# Substitutions in a nanobody against citrate lyase holo-[acyl-carrier protein] synthase

The target is citrate lyase holo-[acyl-carrier protein] synthase from *Enterococcus*.

Target sequence: MCSKLFDGPIVTHEEILIAREARANRQRKLLEANPQHVLLSATMNIPGPVKTSEEIAQVFHIVVEAIEECVSEVTPLVHLYRKKKTGYEYFLLLPLRKELLKKRMIELEETCPYGRLVDLDVLFWEEGKMQQLSREMLGYNQRTCYVCNEVAKVCSREQKHSLQMIRTHIQQLVEKGRK

Starting nanobody, numbered sequentially along the chain: QVQLQESGGGLVQAGGSLRLSCAASGRIDDFDDMGWYRQAPGKEREFVATILGTGTAYYADSVKGRFTISRDNAKNTVYLQMNSLKPEDTAVYYCAAANGYDGYLYISSPSSYQYWGQGTQVTVSS

The two are predicted to dock like this:
Amino acid sequence: MCSKLFDGPIVTHEEILIAREARANRQRKLLEANPQHVLLSATMNIPGPVKTSEEIAQVFHIVVEAIEECVSEVTPLVHLYRKKKTGYEYFLLLPLRKELLKKRMIELEETCPYGRLVDLDVLFWEEGKMQQLSREMLGYNQRTCYVCNEVAKVCSREQKHSLQMIRTHIQQLVEKGRK
Amino acid sequence: QVQLQESGGGLVQAGGSLRLSCAASGRIDDFDDMGWYRQAPGKEREFVATILGTGTAYYADSVKGRFTISRDNAKNTVYLQMNSLKPEDTAVYYCAAANGYDGYLYISSPSSYQYWGQGTQVTVSS
Repeated sequence: MCSKLFDGPIVTHEEILIAREARANRQRKLLEANPQHVLLSATMNIPGPVKTSEEIAQVFHIVVEAIEECVSEVTPLVHLYRKKKTGYEYFLLLPLRKELLKKRMIELEETCPYGRLVDLDVLFWEEGKMQQLSREMLGYNQRTCYVCNEVAKVCSREQKHSLQMIRTHIQQLVEKGRK
Repeated sequence: QVQLQESGGGLVQAGGSLRLSCAASGRIDDFDDMGWYRQAPGKEREFVATILGTGTAYYADSVKGRFTISRDNAKNTVYLQMNSLKPEDTAVYYCAAANGYDGYLYISSPSSYQYWGQGTQVTVSS
């Protein structure tokens, strides 16, 4: 029996790709028009064709509230909160230094109960193009896999775990965060 | 199809307080973020405060610390508590709402808001 966490609508691979391209275009336009600001882009790491559900929405909302509190000393220039079946997307365009914002986002990913389920990307405009500030540029370790203690990008690229196994670990993570 | 109705304006002496209300009706599912703008005679409409669907609030520098925006989602109503009022706060105050699903909200820009109320006059005498 599937958990309620994954009982939302099924999306196609094509729908996901269209959404990702639209997101990248949106990010680029915001930064090109506002090159002195820094963009926070938050998305969820949900594998498989179900990207949203009532329970996933609750998890993302908690993360969004934490983000907003974390940067509450400044007023964002732009805010966007997209609630689409292809996944939740949250943007803030902020008058903060990119390194400061990235450090705060890394800390939030590490300390928020659901931080491992989100990608908190820091994007900026430099040398005429959109760029992303990485953990490694600030001397942090790469993120680890949900299931094993290996680097998440390597684990996902090599498809080391079944969808069911990954979903079970996500369920465990969500339950721990509820207490 | 969304209607915004302001209330609570009036005449008050400097140092006084007023609370504005903005009740939303109609297709309220079409928007998440609400705000207050004001327009004094001969001036452009200026940002006062915005409250996001999450409840997070942002303020113009000129009102920070004196004004508080809040919302009651059960009543679909946004409030602006205005304390320590100054003659410079005299203006028509407008409630505004923006669709947060598919449009950017430039928080301090009126062009990001799709729905507007009729306005309520606030006059602060010296």

All structures and binding effects described here are computed predictions, not measurements.

## 1. Thr54→Asn + Ile107→Asn

The nanobody's Thr54, in CDR2, rests against target His61, Glu65 and Glu68, hydrogen-bonding to the last. Its Ile107, in CDR3, touches target Pro76 and His79 and pairs backbones with Leu77.

This mutant is predicted to bind far more loosely and is dropped. No reliable pose emerges. Asparagine may be too polar to preserve the packing, but either substitution could be responsible.

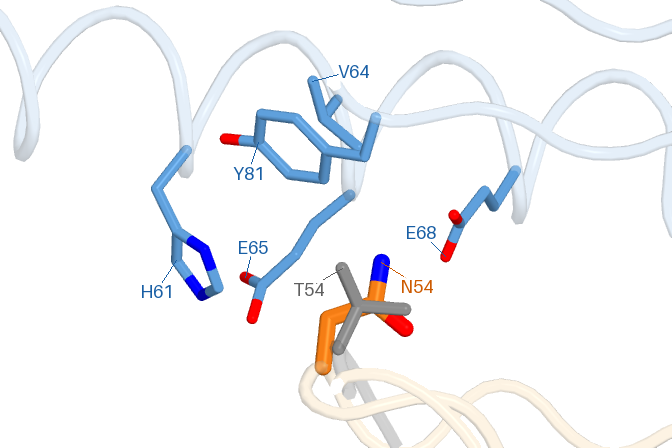
Thr54→Asn overlaid on the earlier pose, with the old side chain gray, the new one orange, and target His61, Glu65 and Glu68 blue. Here and below, any dashes link polar atoms that lie close in one sampled model; the discussion ignores those that don't recur across predictions.

## 2. Leu52→Phe

Leu52, in CDR2, lies against target His79.

The substitution strengthens the predicted association and is carried forward. Phe52 keeps that contact and reaches target Glu68, probably because the larger ring fills the space better. Elsewhere, binder Tyr106 gains a hydrogen bond to target Asn34, while binder Asp102 loses its salt bridge to target Lys84 and binder Tyr104 leaves target Val78 and Leu80.

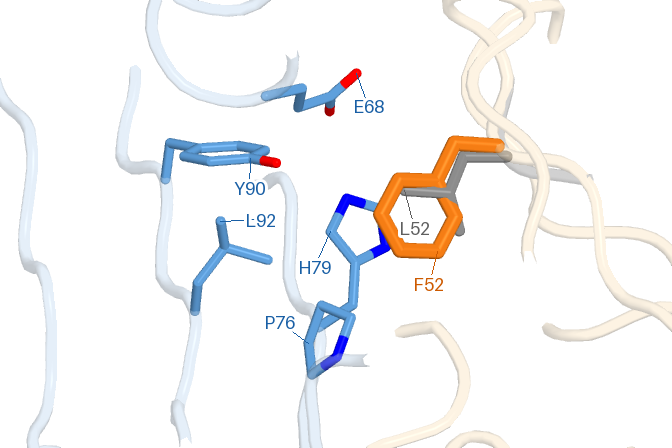
Leu52→Phe beside target Glu68, His79 and Tyr90.

## 3. Asp29→Trp + Phe52→Thr

Asp29, in CDR1, only grazes target Lys83, while binder Phe52 contacts target Glu68 and His79.

The computed effect on binding is strongly unfavorable, so neither is kept. Trp29 remains peripheral and Thr52 misses Glu68, although binder Leu105 now touches His79. Losing the ring is the likelier cause.

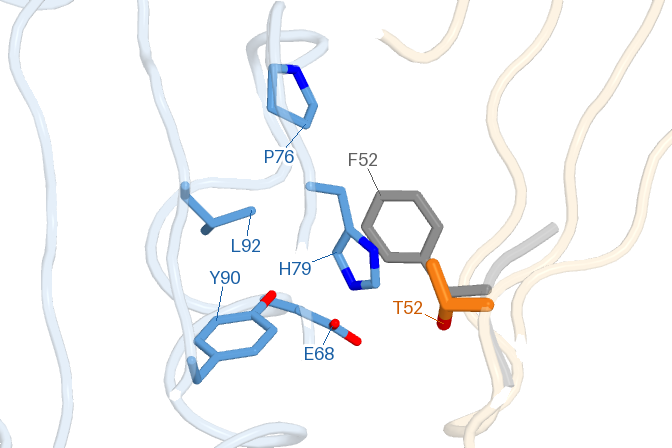
Phe52→Thr beside target Glu68 and His79.

## 4. Tyr58→Gln + Tyr106→Val

Tyr58, in CDR2, sits on target Thr75 and Pro76. Tyr106, in CDR3, covers target Leu77 and Val78 and hydrogen-bonds to Asn34.

Think of this pair as a large downgrade to predicted binding, and set it aside. Gln58 hydrogen-bonds to Thr75, but Val106 loses Asn34 and hardly reaches the other two. One new polar bond apparently cannot replace two aromatic surfaces.

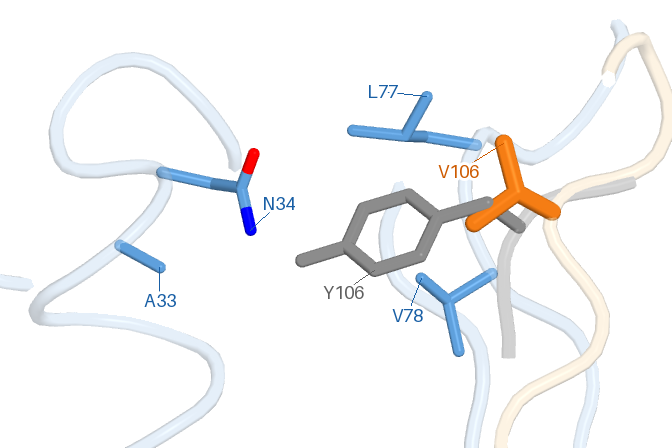
Tyr106→Val near target Asn34, Leu77 and Val78.

## 5. Phe52→Ile + Ile107→Tyr

Binder Phe52 and Ile107 both lean on target His79, and also on target Glu68 and Pro76, respectively.

The mutant is expected to bind much more loosely and is discarded. It cannot be placed with confidence, so contacts offer no explanation.

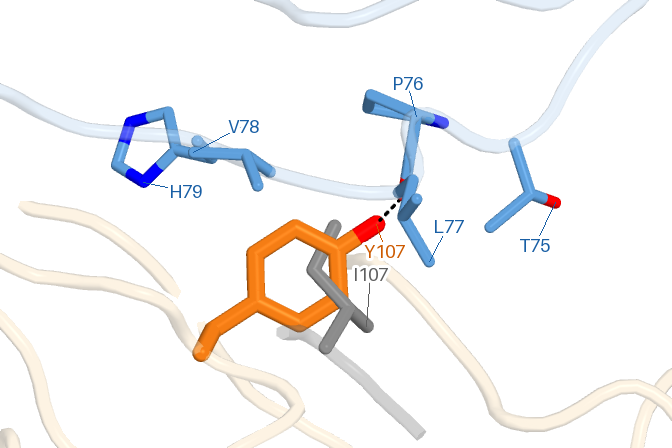
Ile107→Tyr near target Pro76, Leu77 and His79.

## 6. Asp33→Tyr

Asp33, in CDR1, touches and hydrogen-bonds to target His79.

Relative to the best design so far, tyrosine greatly weakens the modelled association, so aspartate stays. Tyr33 keeps both interactions and adds a bond to the His79 backbone, leaving the loss unexplained by contacts. Small size or negative charge may matter here.

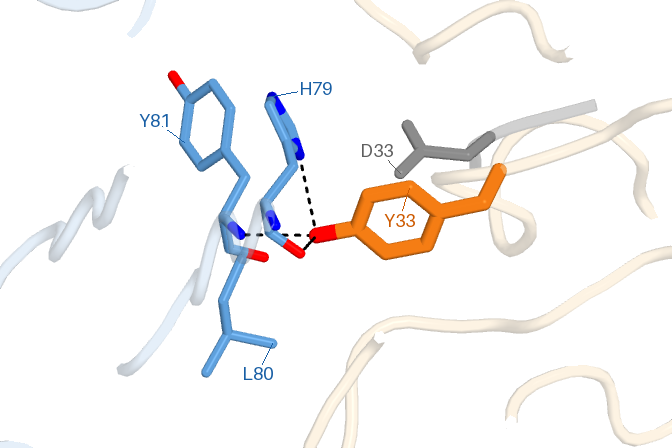
Asp33→Tyr beside target His79, Leu80 and Tyr81.

## 7. Asn99→Ser + Gly103→Ala

In CDR3, Asn99 has no lasting contact with the target, and Gly103 just brushes target Leu80.

The predicted effect on binding is roughly null, and the pair is not adopted. Both positions remain on the margins, and binder Asp102 regains its salt bridge to target Lys84 without evident benefit.

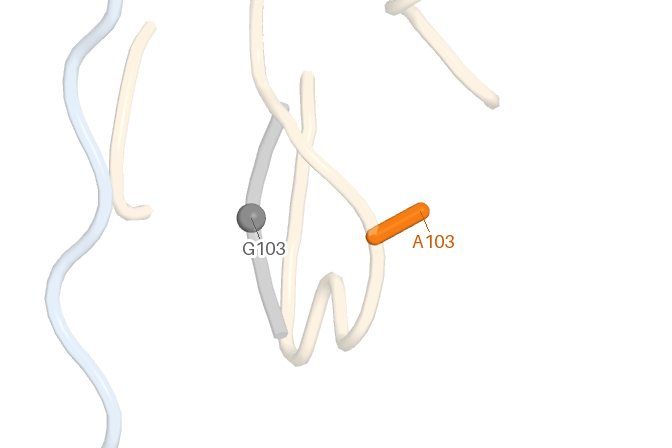
Gly103→Ala with the old binder overlaid on the new pose and no target residue close enough to draw.

## 8. Asp29→Tyr

Binder Asp29 makes only glancing contact with target Lys83.

Consider this about neutral for predicted binding, leaving Asp29 in place. Tyr29 finds no steady partner, suggesting that the position contributes little.

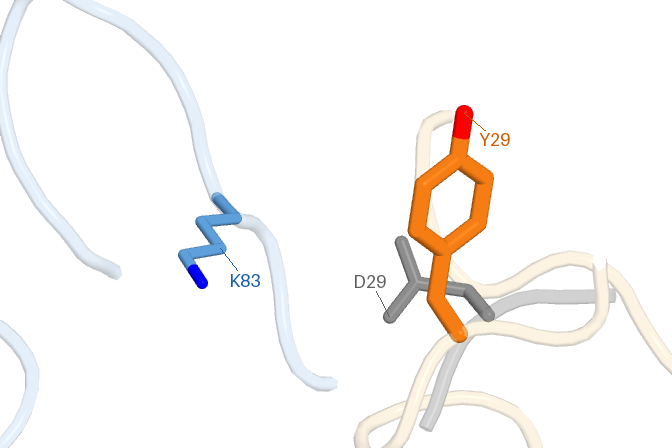
Asp29→Tyr near target Lys83.

## 9. Tyr106→Thr + Ile107→Glu

Together, binder Tyr106 and Ile107 cover target Pro76 through His79 and hydrogen-bond to Asn34 and the Leu77 backbone.

This sequence is predicted to bind far more loosely and is dropped. It has no dependable pose. A small polar residue and a carboxylate probably suit this largely hydrophobic stretch poorly.

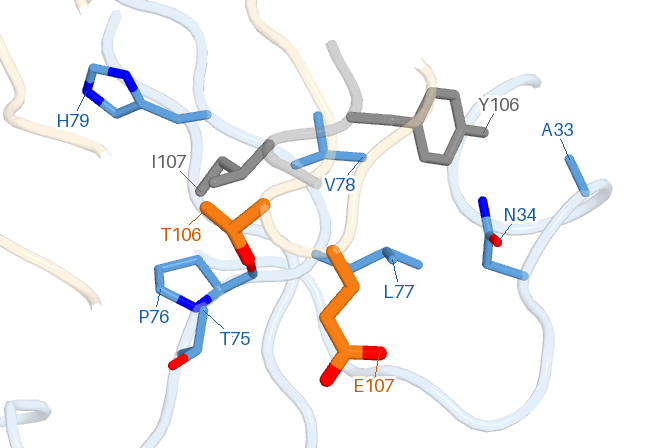
Tyr106→Thr + Ile107→Glu overlaid on the earlier pose, near target Asn34 and Pro76 through His79.

## 10. Phe52→Tyr

This substitution adds a hydroxyl to the binder ring that meets target Glu68 and His79.

It sharply weakens the computed association, so phenylalanine stays. Tyr52 holds both contacts, and binder Thr54 slips off target His61, which hardly explains so large a loss. The hydroxyl may be crowded or buried without a partner.

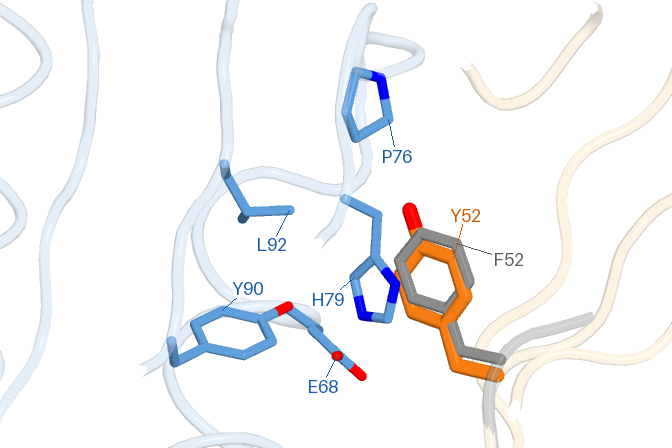
Phe52→Tyr among target Glu68, His79, Tyr90 and Leu92.

## 11. Gly103→Val + Tyr104→Pro

In CDR3 of the best design so far, Gly103 skims target Leu80 and Tyr104 has no persistent target contact.

The modelled effect on binding is favorable, and both substitutions are carried forward. Val103 still only skims Leu80, but Pro104 settles against target Leu30. Binder Tyr58, Tyr101 and Asp102 gain contacts with target Val74, Tyr81 and Lys84, respectively, while binder Thr54 loses target His61. Both new residues restrict the backbone and may steady the loop, though their contributions cannot be separated.

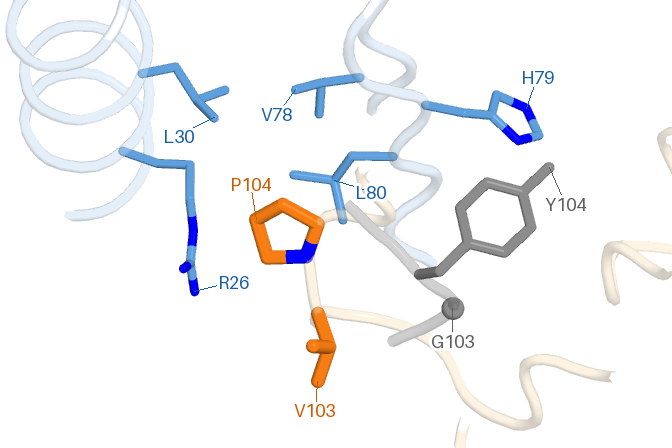
Gly103→Val + Tyr104→Pro near target Leu30 and Leu80, with the old binder overlaid on the new pose.

## 12. Asp102→Val

Asp102, in CDR3, lies against target Arg82 and forms salt bridges with it and Lys84.

Think of valine as a major downgrade to expected binding, so aspartate is retained. No trustworthy pose results, plausibly because valine cannot pair with either positive charge.

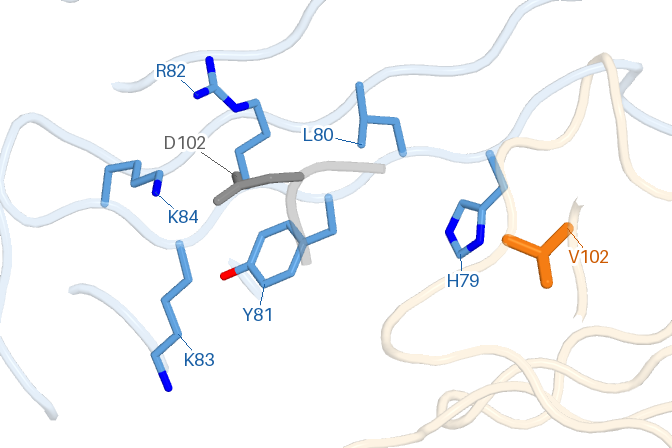
Asp102→Val overlaid on the earlier pose, near target Arg82 and Lys84.

## 13. Leu105→Tyr + Tyr106→Trp

In CDR3, Leu105 pairs backbones with target His79, while Tyr106 covers target Leu77 and Val78 and hydrogen-bonds to Asn34.

The mutant is predicted to bind much more loosely and is set aside. Tyr105 keeps the backbone bond and adds packing against His79. Trp106 touches target Leu30, Asn34, Leu77 and Val78 but lacks the hydrogen bond. That loss, or strain from the added bulk, may outweigh the extra contact.

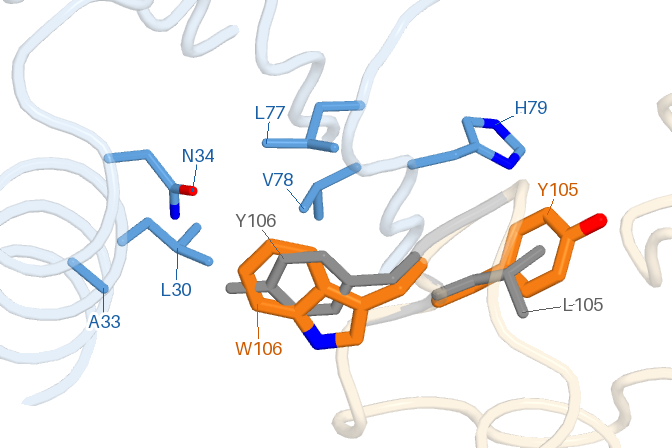
Leu105→Tyr + Tyr106→Trp near target Leu30, Asn34, Leu77 and His79.

## 14. Phe52→Asp

Binder Phe52 presents a nonpolar ring to target Glu68 and His79.

Relative to the best design so far, aspartate greatly weakens the predicted association and is rejected. The pose is uncertain, but lost packing and repulsion from Glu68 are plausible causes.

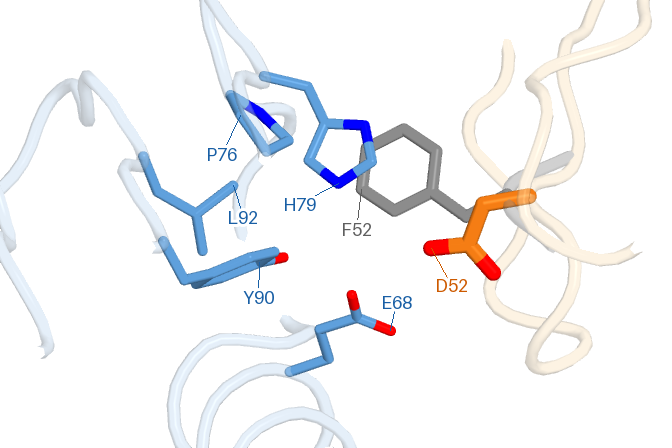
Phe52→Asp overlaid on the earlier pose, near target Glu68 and His79.

## 15. Tyr58→Phe + Gly100→Ser

Binder Tyr58 rests on the target loop at Val74, Thr75 and Pro76. Gly100, in CDR3, has no stable target contact.

The computed effect on binding is favorable, and both are kept. Phe58 extends its packing to target Ser72. Ser100 touches and hydrogen-bonds to target His79 and pairs backbones with Tyr81. Binder Phe47 and Tyr59 now engage target Thr75, and binder Lys64 bonds to the backbone of target Glu73, while binder Phe31 leaves target His61 and Tyr81. The nanobody seems to settle closer to the loop, though neither substitution can be credited alone.

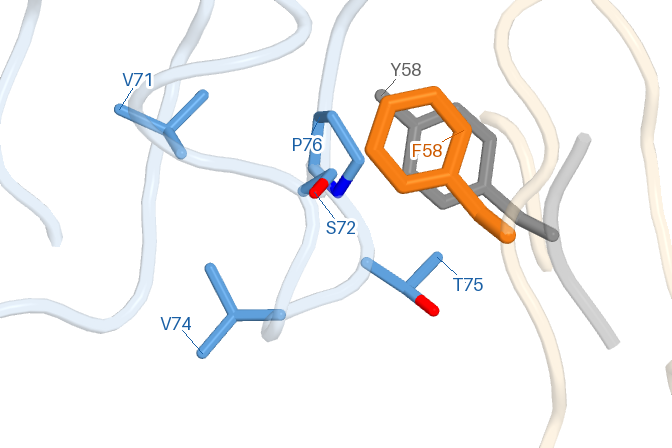
Tyr58→Phe beside target Ser72, Val74, Thr75 and Pro76.

## What this target wants from a binder

The best design overall carries Leu52→Phe + Tyr58→Phe + Gly100→Ser + Gly103→Val + Tyr104→Pro. It is predicted to bind far better than the start, with a confidently modelled interface.

Final sequence: QVQLQESGGGLVQAGGSLRLSCAASGRIDDFDDMGWYRQAPGKEREFVATIFGTGTAFYADSVKGRFTISRDNAKNTVYLQMNSLKPEDTAVYYCAAANSYDVPLYISSPSSYQYWGQGTQVTVSS

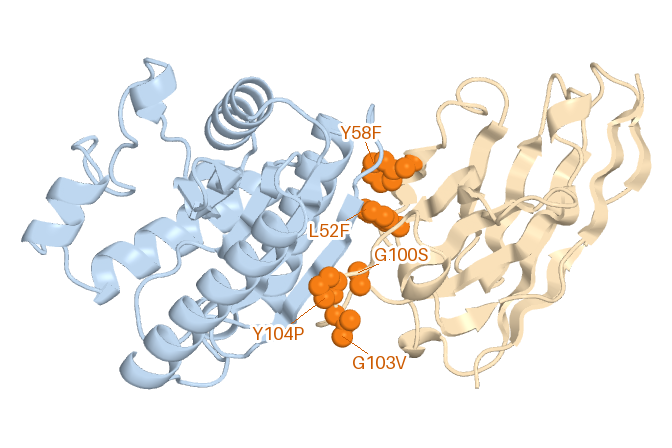
The final complex, with the target pale blue, the binder pale orange and the substituted side chains as orange spheres.

The predictions favor a CDR3 that pairs backbones with the target strand from Leu77 to Tyr81, through binder positions 100, 102, 105 and 107. Alongside, they favor acidic Asp102 facing target Arg82 and Lys84, Tyr106 for packing and a hydrogen bond, and hydrophobic Ile107. Val103 with Pro104, and Phe58 with Ser100, are supported only as pairs.

Around target His79 and Glu68, the predictions favor binder Asp33 and a nonpolar phenyl ring at position 52, with binder Thr54 and Thr56 supplying hydrogen bonds. They disfavor tyrosine or aspartate at 52, tyrosine at 33 and valine at 102. Every mutant altering 106 or 107 also fares badly, though always with a second substitution. Added contacts alone do not guarantee better predicted binding.